The target is holo-[acyl-carrier-protein] synthase from Deferribacterales: MLGCDIIETERLKDALERHGDAFVHRILSKCEIDIFRKRNDSITFLAGRFAAKESISKSLGTGIGKISFNEIEILNDNAGAPVVYLCGKLREDIQLSISHSKTCAMAVSIIVR

The starting binder is a nanobody: QVQLQQSGGGLVQAGGSLRLSCAASGRTEDIDSMGWFRQAPGKEREFVGGIIFFFDTTTYADSVRGRFTISRDDAKATVYLQMNSLKPEDTAVYYCATRLRFRSLFSVDAVDIWGQGTQVTVSS

Computed backbone of the complex, before any changes:
């Protein structure tokens, strides 16, 4: 029902340095990769998405099944609020908030009935 | 396709040590993580420990923390489980497991490919 995650951006930097684009493609959907590139490969964007997908996985528990991180797609509506898709299907029941510090990204998600 | 080959195992007295090995072959670049599960007679398969390749971090079940160590060869998709200070309750069939997609949970449901299993028997 409720999920939360925090990730140090340095961990993602290290993974990106060692593995390059293979890492990005495992975490981000195709649409999210486009956004990532437009933001000059922003590590803060990547960290926010990573934390968000961990949070969503925790909030759904076993209901997430075998859905991979790159099949969890987080886009924004016209007002800038996060919108969650799982395997291409809109999940309006998943509410998500993402926050950043200088060194971390944090996300919280809840399943609203 | 990815294939897992396990080796090691056997009979050992309590307090002893064993080392299990799991070698992946085929499209090993597709592997996100590898780990170990075990199943004692009459019990459900349970997580023992695992390693996430992209972060090079290990995680252990509470029951084995401090006694079991996972390591890998960075050049290969081969992982090892060093089991020290073995107890009779560690007796089980040990399964190597791998995930081909990045997922948050180390659970049975998240595993894509299982190894064949290796019996470990710890006598008192």
């Amino acid at each position: 029902m409720l999920g939360c995650d925090i990730i140090e951006t340095e961990r993602l930097k290290d993974a990106l340095e060692r593995h390059g684009d293979a890492f990005v493609h495992r975490i981000l959907s195709k649409c999210e990769i486009d956004i990532f590139r437009k933001r000059n490969d922003s590590i803060t964007f990547l960290a926010g998405r990573f934390a968000a997908k961990e949070s969503i996985s925790k909030s759904l528990g076993t209901g997430i099944g075998k859905i991979s991180f790159n099949e969890i797609e987080i886009l924004n509506d016209n007002a800038g609020a996060p919108v969650v898709y799982l395997c291409g299907k809109l999940r309006e029941d998943i509410q998500l908030s993402i926050s950043h510090s200088k060194t971390c990204a944090m996300a919280v998600s809840i399943i609203v009935r | 396709q990815v294939q897992l080959q396990q080796s090691g195992g056997g009979l050992v007295q309590a307090g002893g040590s064993l080392r299990l090995s799991c070698a992946a072959s085929g499209r090993t670049e597709d592997i996100d993580s590898m780990g170990w599960f075990r199943q004692a007679p009459g019990k459900e398969r349970e997580f023992v420990g695992g390693i996430i390749f992209f972060f090079d971090t290990t995680t252990y079940a509470d029951s084995v923390r401090g006694r079991f160590t996972i390591s890998r060869d960075d050049a290969k998709a081969t992982v090892y489980l060093q089991m020290n200070s073995l107890k009779p309750e560690d007796t089980a069939v040990y399964y190597c497991a791998t995930r081909l997609r990045f997922r948050s949970l180390f659970s049975v449901d998240a595993v894509d490919i299982w190894g064949q299993g290796t019996q470990v028997t710890v006598s008192s």

All structures and outcomes here are computational predictions, and none comes from an assay. Numbering is sequential along each chain, not by an antibody scheme.

The site is mostly helical. It includes a hydrophobic patch (target L12, F23, I27, F50 and F69), basic side chains such as target R18 and R26, and a stretch rich in loop residues from target G61 to S68. The nanobody meets it with all three CDR loops. Each candidate is compared with the parent, the best design so far, and residues belong to the nanobody unless marked as the target's.

The first candidate, D32Q in CDR1, is predicted to be very damaging. D32 forms a salt bridge with target R26, whereas the variant has no reliable bound pose. Glutamine can form hydrogen bonds but is neutral, so the charge probably matters.

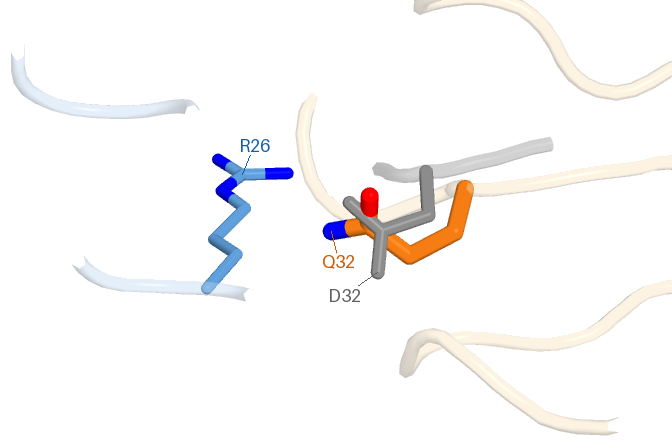
D32Q beside target R26, with the old side chain gray, the new one orange and the target blue. In every panel, a dashed line is a polar contact in that particular model; the text counts only contacts that most of the models share.

F53D and F54Y together, in CDR2, are expected to give a much weaker binder. F53 only grazes target H19, while F54 lies against target H19, F23 and R26. Both substitutions add polarity, but the variant cannot be placed with confidence, and their effects cannot be separated.

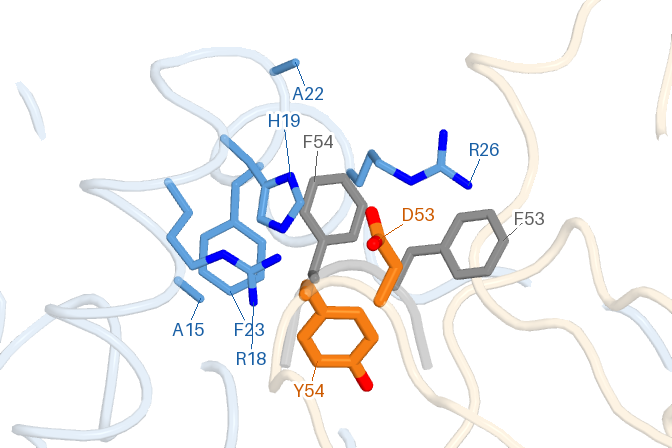
F53D and F54Y with target A15, R18, H19, A22, F23 and R26.

In CDR3, R103Y underperforms in silico. The arginine rests on target K66 and hydrogen-bonds to its backbone. No dependable pose emerges with tyrosine, whose rigid ring may be unable to mimic that long, flexible donor.

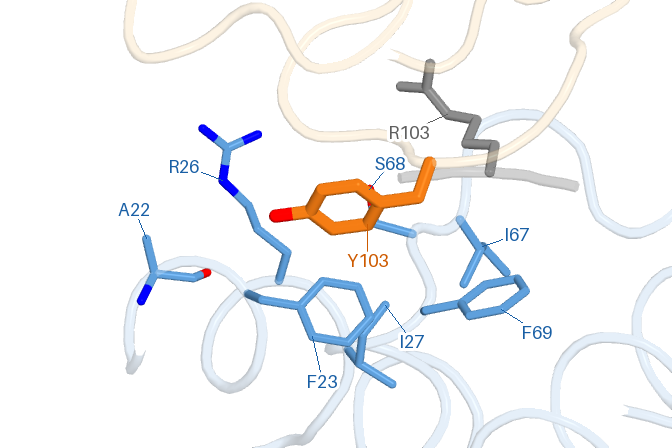
R103Y laid onto the parent's pose, with target A22, F23, R26, I27, I67, S68 and F69.

L105I is predicted to be tolerated, with no real gain. Leucine brushes target G61 and I64; its isomer packs against target G61, and T57 gains a hydrogen bond to target R11. The parent keeps L105.

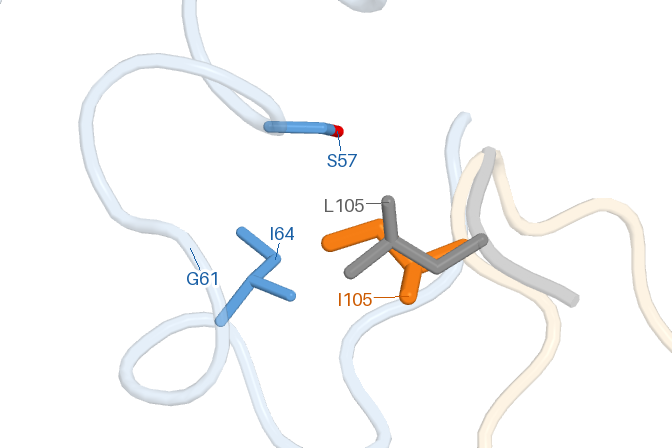
L105I with target S57, G61 and I64.

The pair F54Y and R101Y is computed to be unfavorable. Y54 keeps the phenylalanine's contacts, and Y101 packs on target K66 as well as S68. However, F102 loses its backbone hydrogen bond to target F69, and R103 and V111 lose theirs to target K66. Added contacts, including a salt bridge from D30 to target R26, apparently do not compensate.

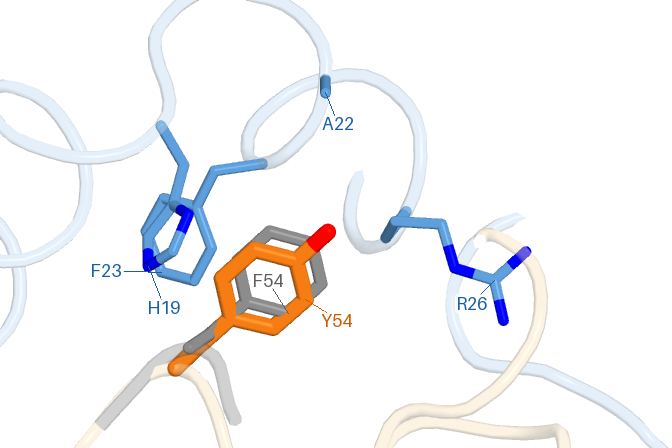
F54Y with target H19, A22, F23 and R26.

F53G is predicted to diminish binding sharply, and it leaves no convincing pose. The faint contact between F53 and target H19 does not explain this. The ring may instead support the shape of CDR2, which glycine would loosen.

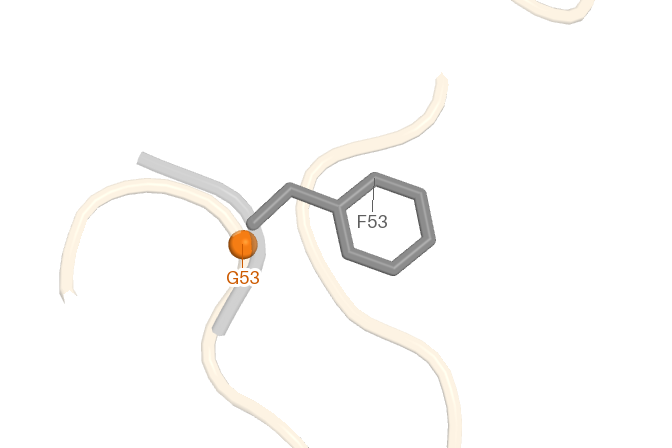
F53G, with no target residue close enough to be drawn.

With V111I in CDR3, the nanobody is expected to be a weaker binder. V111 hydrogen-bonds to target K66 through its backbone, which isoleucine could also do, yet the variant's placement is uncertain. Perhaps the larger side chain crowds the loop.

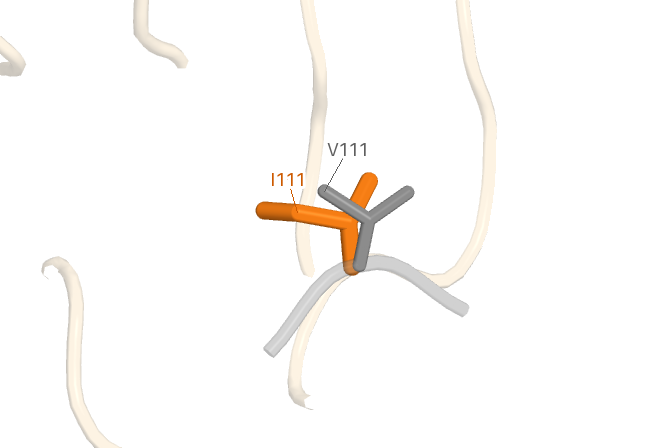
V111I, with no target residue close enough to be drawn.

The candidate carrying D109N and A110S outperforms the parent in silico and replaces it. D109 grazes target K66, while neutral N109 also brushes target T62 and G65. Neither alanine nor serine at 110 makes a lasting contact, and R103 gains packing on target S68. This comparison alone cannot divide the credit.

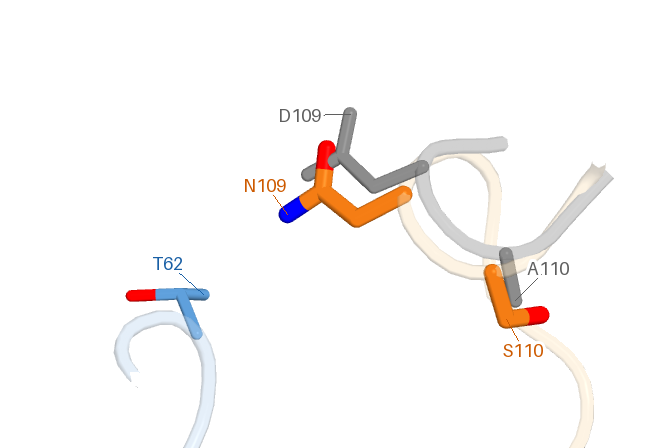
D109N and A110S with target T62.

R101G is predicted to boost binding and is carried forward. Arginine packs on target S68, whereas glycine only skims target R26 and S68. New hydrogen bonds join R103 to target S68 and the F54 backbone to target R18. Removing a bulky cation near a basic surface plausibly lets the loops settle.

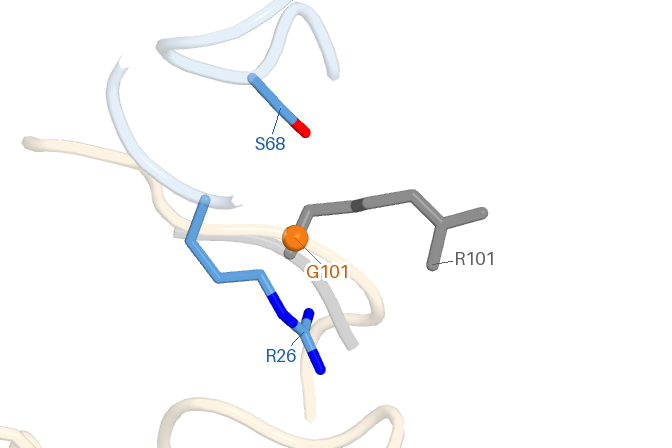
R101G with target R26 and S68.

S104I is computed to be strongly unfavorable. Serine hydrogen-bonds to target E54 and packs on target F69, but isoleucine retains only a faint contact with target E54. Neighboring R103 also loses its hold on target K66 and I67. A small hydroxyl group seems to suit the carboxylate far better than a branched hydrocarbon does.

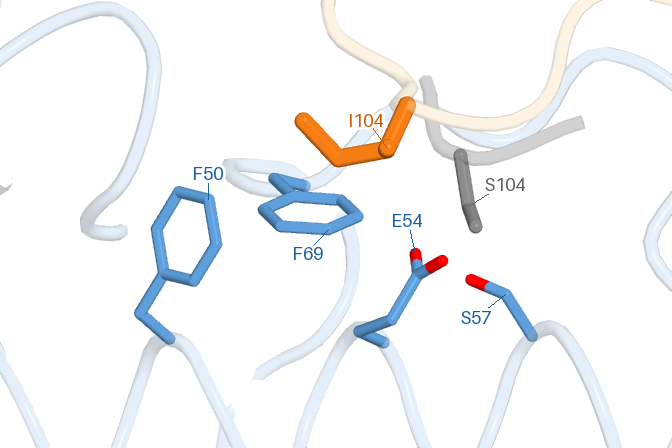
S104I with target F50, E54, S57 and F69.

S110T makes essentially no difference in silico, so S110 stays. Both residues lie at the edge of contact with target G65 and K66, where an extra methyl group seems to matter little. A salt bridge appears between D112 and target K66 without changing the outcome.

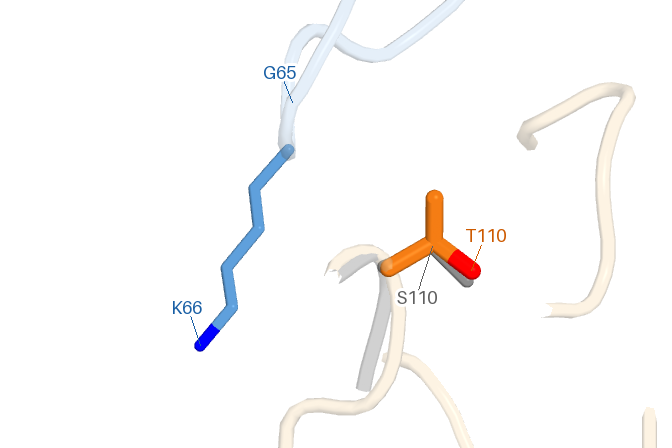
S110T with target G65 and K66.

Combining L105V with N109S is predicted to be highly damaging. In the parent, L105 packs on target G61 and N109 brushes target T62, G65 and K66. The variant has no trustworthy pose. Shorter side chains may fail to reach the target, though either substitution could be responsible.

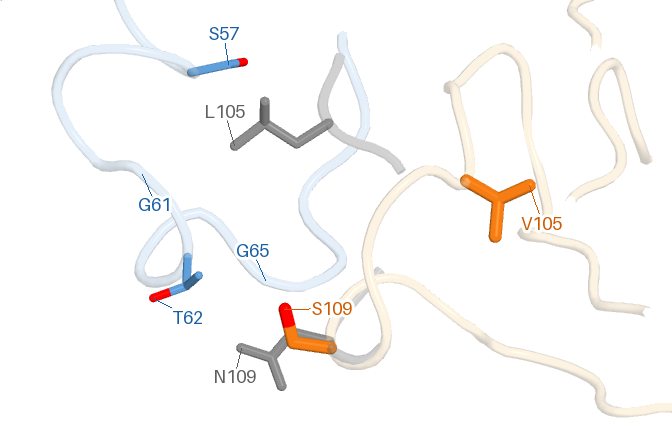
L105V and N109S laid onto the parent's pose, with target S57, G61, T62 and G65.

S107L in CDR3 is predicted to be advantageous and joins the parent. Serine has no persistent contact, while leucine lightly touches target G61, T62 and I64. L105 shifts from target G61 to target S57 and K58, and N109 gains a hydrogen bond to the backbone of target T62. The benefit may come largely from reseating these neighbors.

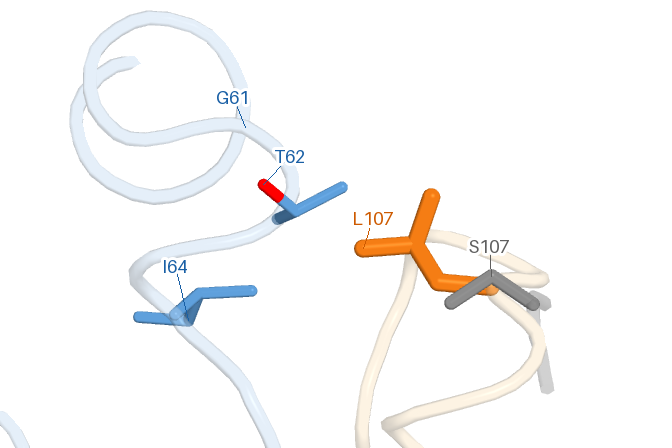
S107L with target G61, T62 and I64.

D112N underperforms by a wide margin in silico. The salt bridge to target K66 dwindles to a glancing contact, and R103 moves from target K66 and I67 to target I64 and G65. Since asparagine is nearly the size of aspartate, the lost charge is the likely cause.

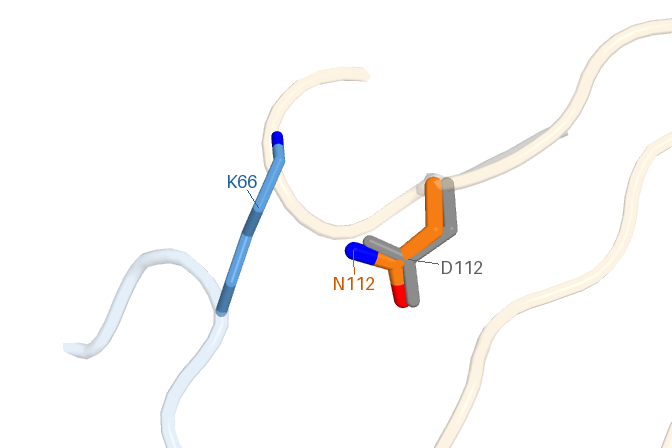
D112N with target K66.

A candidate with F54Y and S110F is expected to be a far weaker binder. Y54 preserves the ring's packing and makes a backbone hydrogen bond to target R18, while F110 replaces a marginal contact with packing on target T62, I64 and G65. Yet L105 leaves target S57 and K58, and R103 loses its hydrogen bond to target S68. The new ring may displace CDR3, but neither substitution is tested alone.

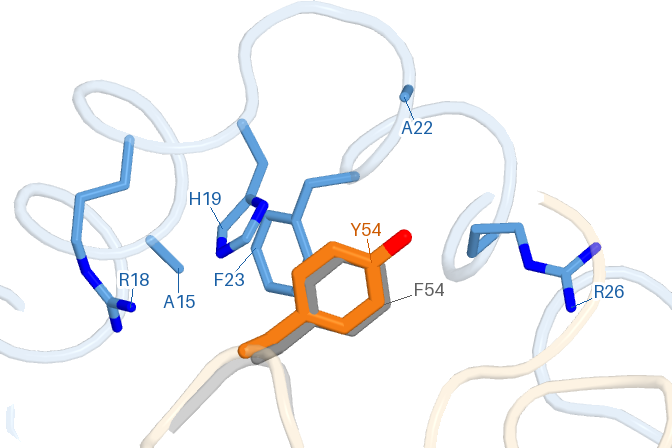
F54Y with target A15, R18, H19, A22, F23 and R26.

The reversion N109D is computed to be unfavorable. The hydrogen bond to the backbone of target T62 disappears, as do the D56 salt bridge to target R18 and the packing of L105 on target S57. Asparagine can donate a hydrogen bond to a backbone carbonyl and aspartate cannot, which suggests that D109N contributed to the earlier gain.

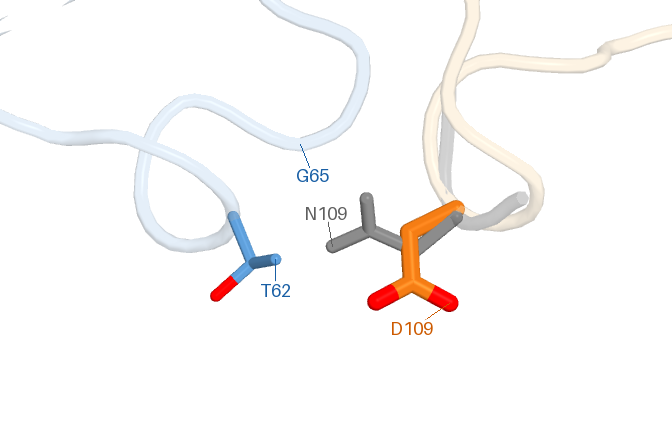
N109D with target T62 and G65.

F102W is predicted to diminish binding. Tryptophan keeps the phenylalanine's packing on target R26, I27, F50 and F69 and its backbone hydrogen bond with target F69, and it also reaches target F23. L105 loses target S57, while L107 and S110 gain contacts. These changes do not readily explain the result, although the larger ring may fit less comfortably.

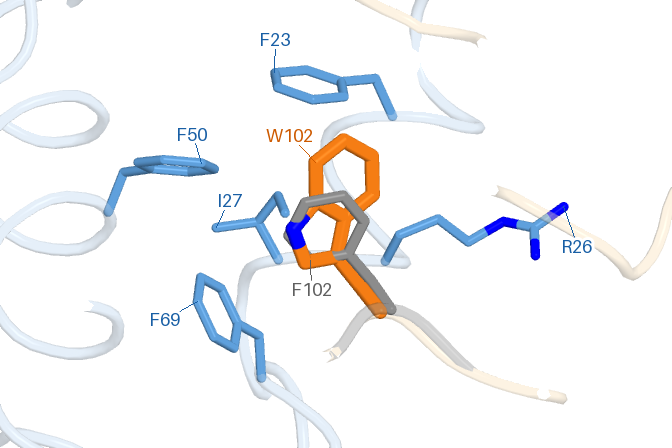
F102W with target F23, R26, I27, F50 and F69.

D56Y in CDR2, together with D112Y, is computed to be very unfavorable. Y56 merely packs on target R18 where aspartate forms a salt bridge, and Y112 abandons target K66. R103 again loses target K66 and I67. Since removing the charge at 112 is already very costly in silico, the share due to D56Y is unknown.

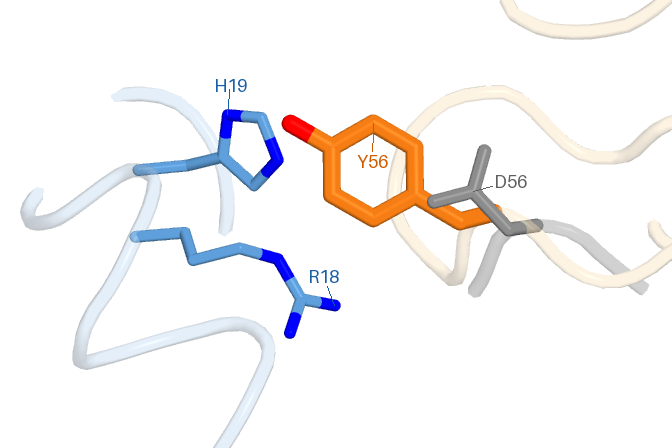
D56Y with target R18 and H19.

The best design overall carries R101G, S107L, D109N and A110S. It has a confidently modelled interface and is expected to be a much stronger binder than the starting nanobody: QVQLQQSGGGLVQAGGSLRLSCAASGRTEDIDSMGWFRQAPGKEREFVGGIIFFFDTTTYADSVRGRFTISRDDAKATVYLQMNSLKPEDTAVYYCATRLGFRSLFLVNSVDIWGQGTQVTVSS

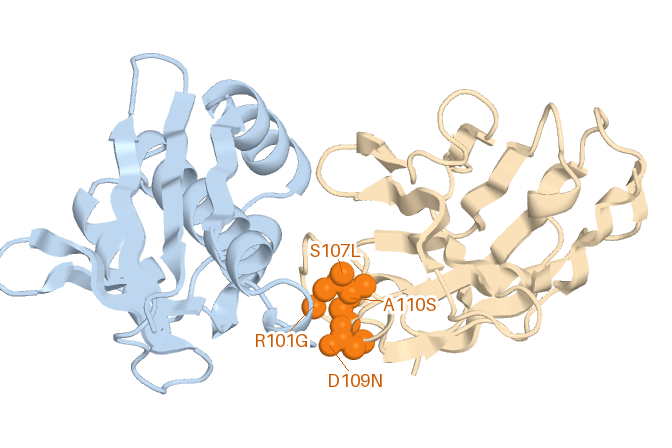
The final complex, with the target pale blue, the binder pale orange and the side chains that differ from the start as orange spheres.

For this target, the predictions favor an aromatic core bordered by acidic side chains. F54, F55 and F102 cover the hydrophobic patch, and F53 appears to matter despite little contact. D32 pairs with target R26 and D112 with target K66, and neutral amides are poor replacements. D56 pairs with target R18, though it is never changed alone.

Along CDR3, the predictions favor glycine at 101, arginine at 103 for target K66 to S68, and serine at 104 for target E54. They also favor leucines at 105 and 107 and a hydrogen-bond donor at 109 for the backbone of target T62. Serine and threonine are about equal at 110.

The changes to avoid are removing the salt-bridging charges, stripping the ring from 53, putting tyrosine at 103 and adding bulk at 102, 104 or 111. Extra packing is no guarantee of a predicted gain, especially when it disturbs the hydrogen bonds that hold CDR3 against the target.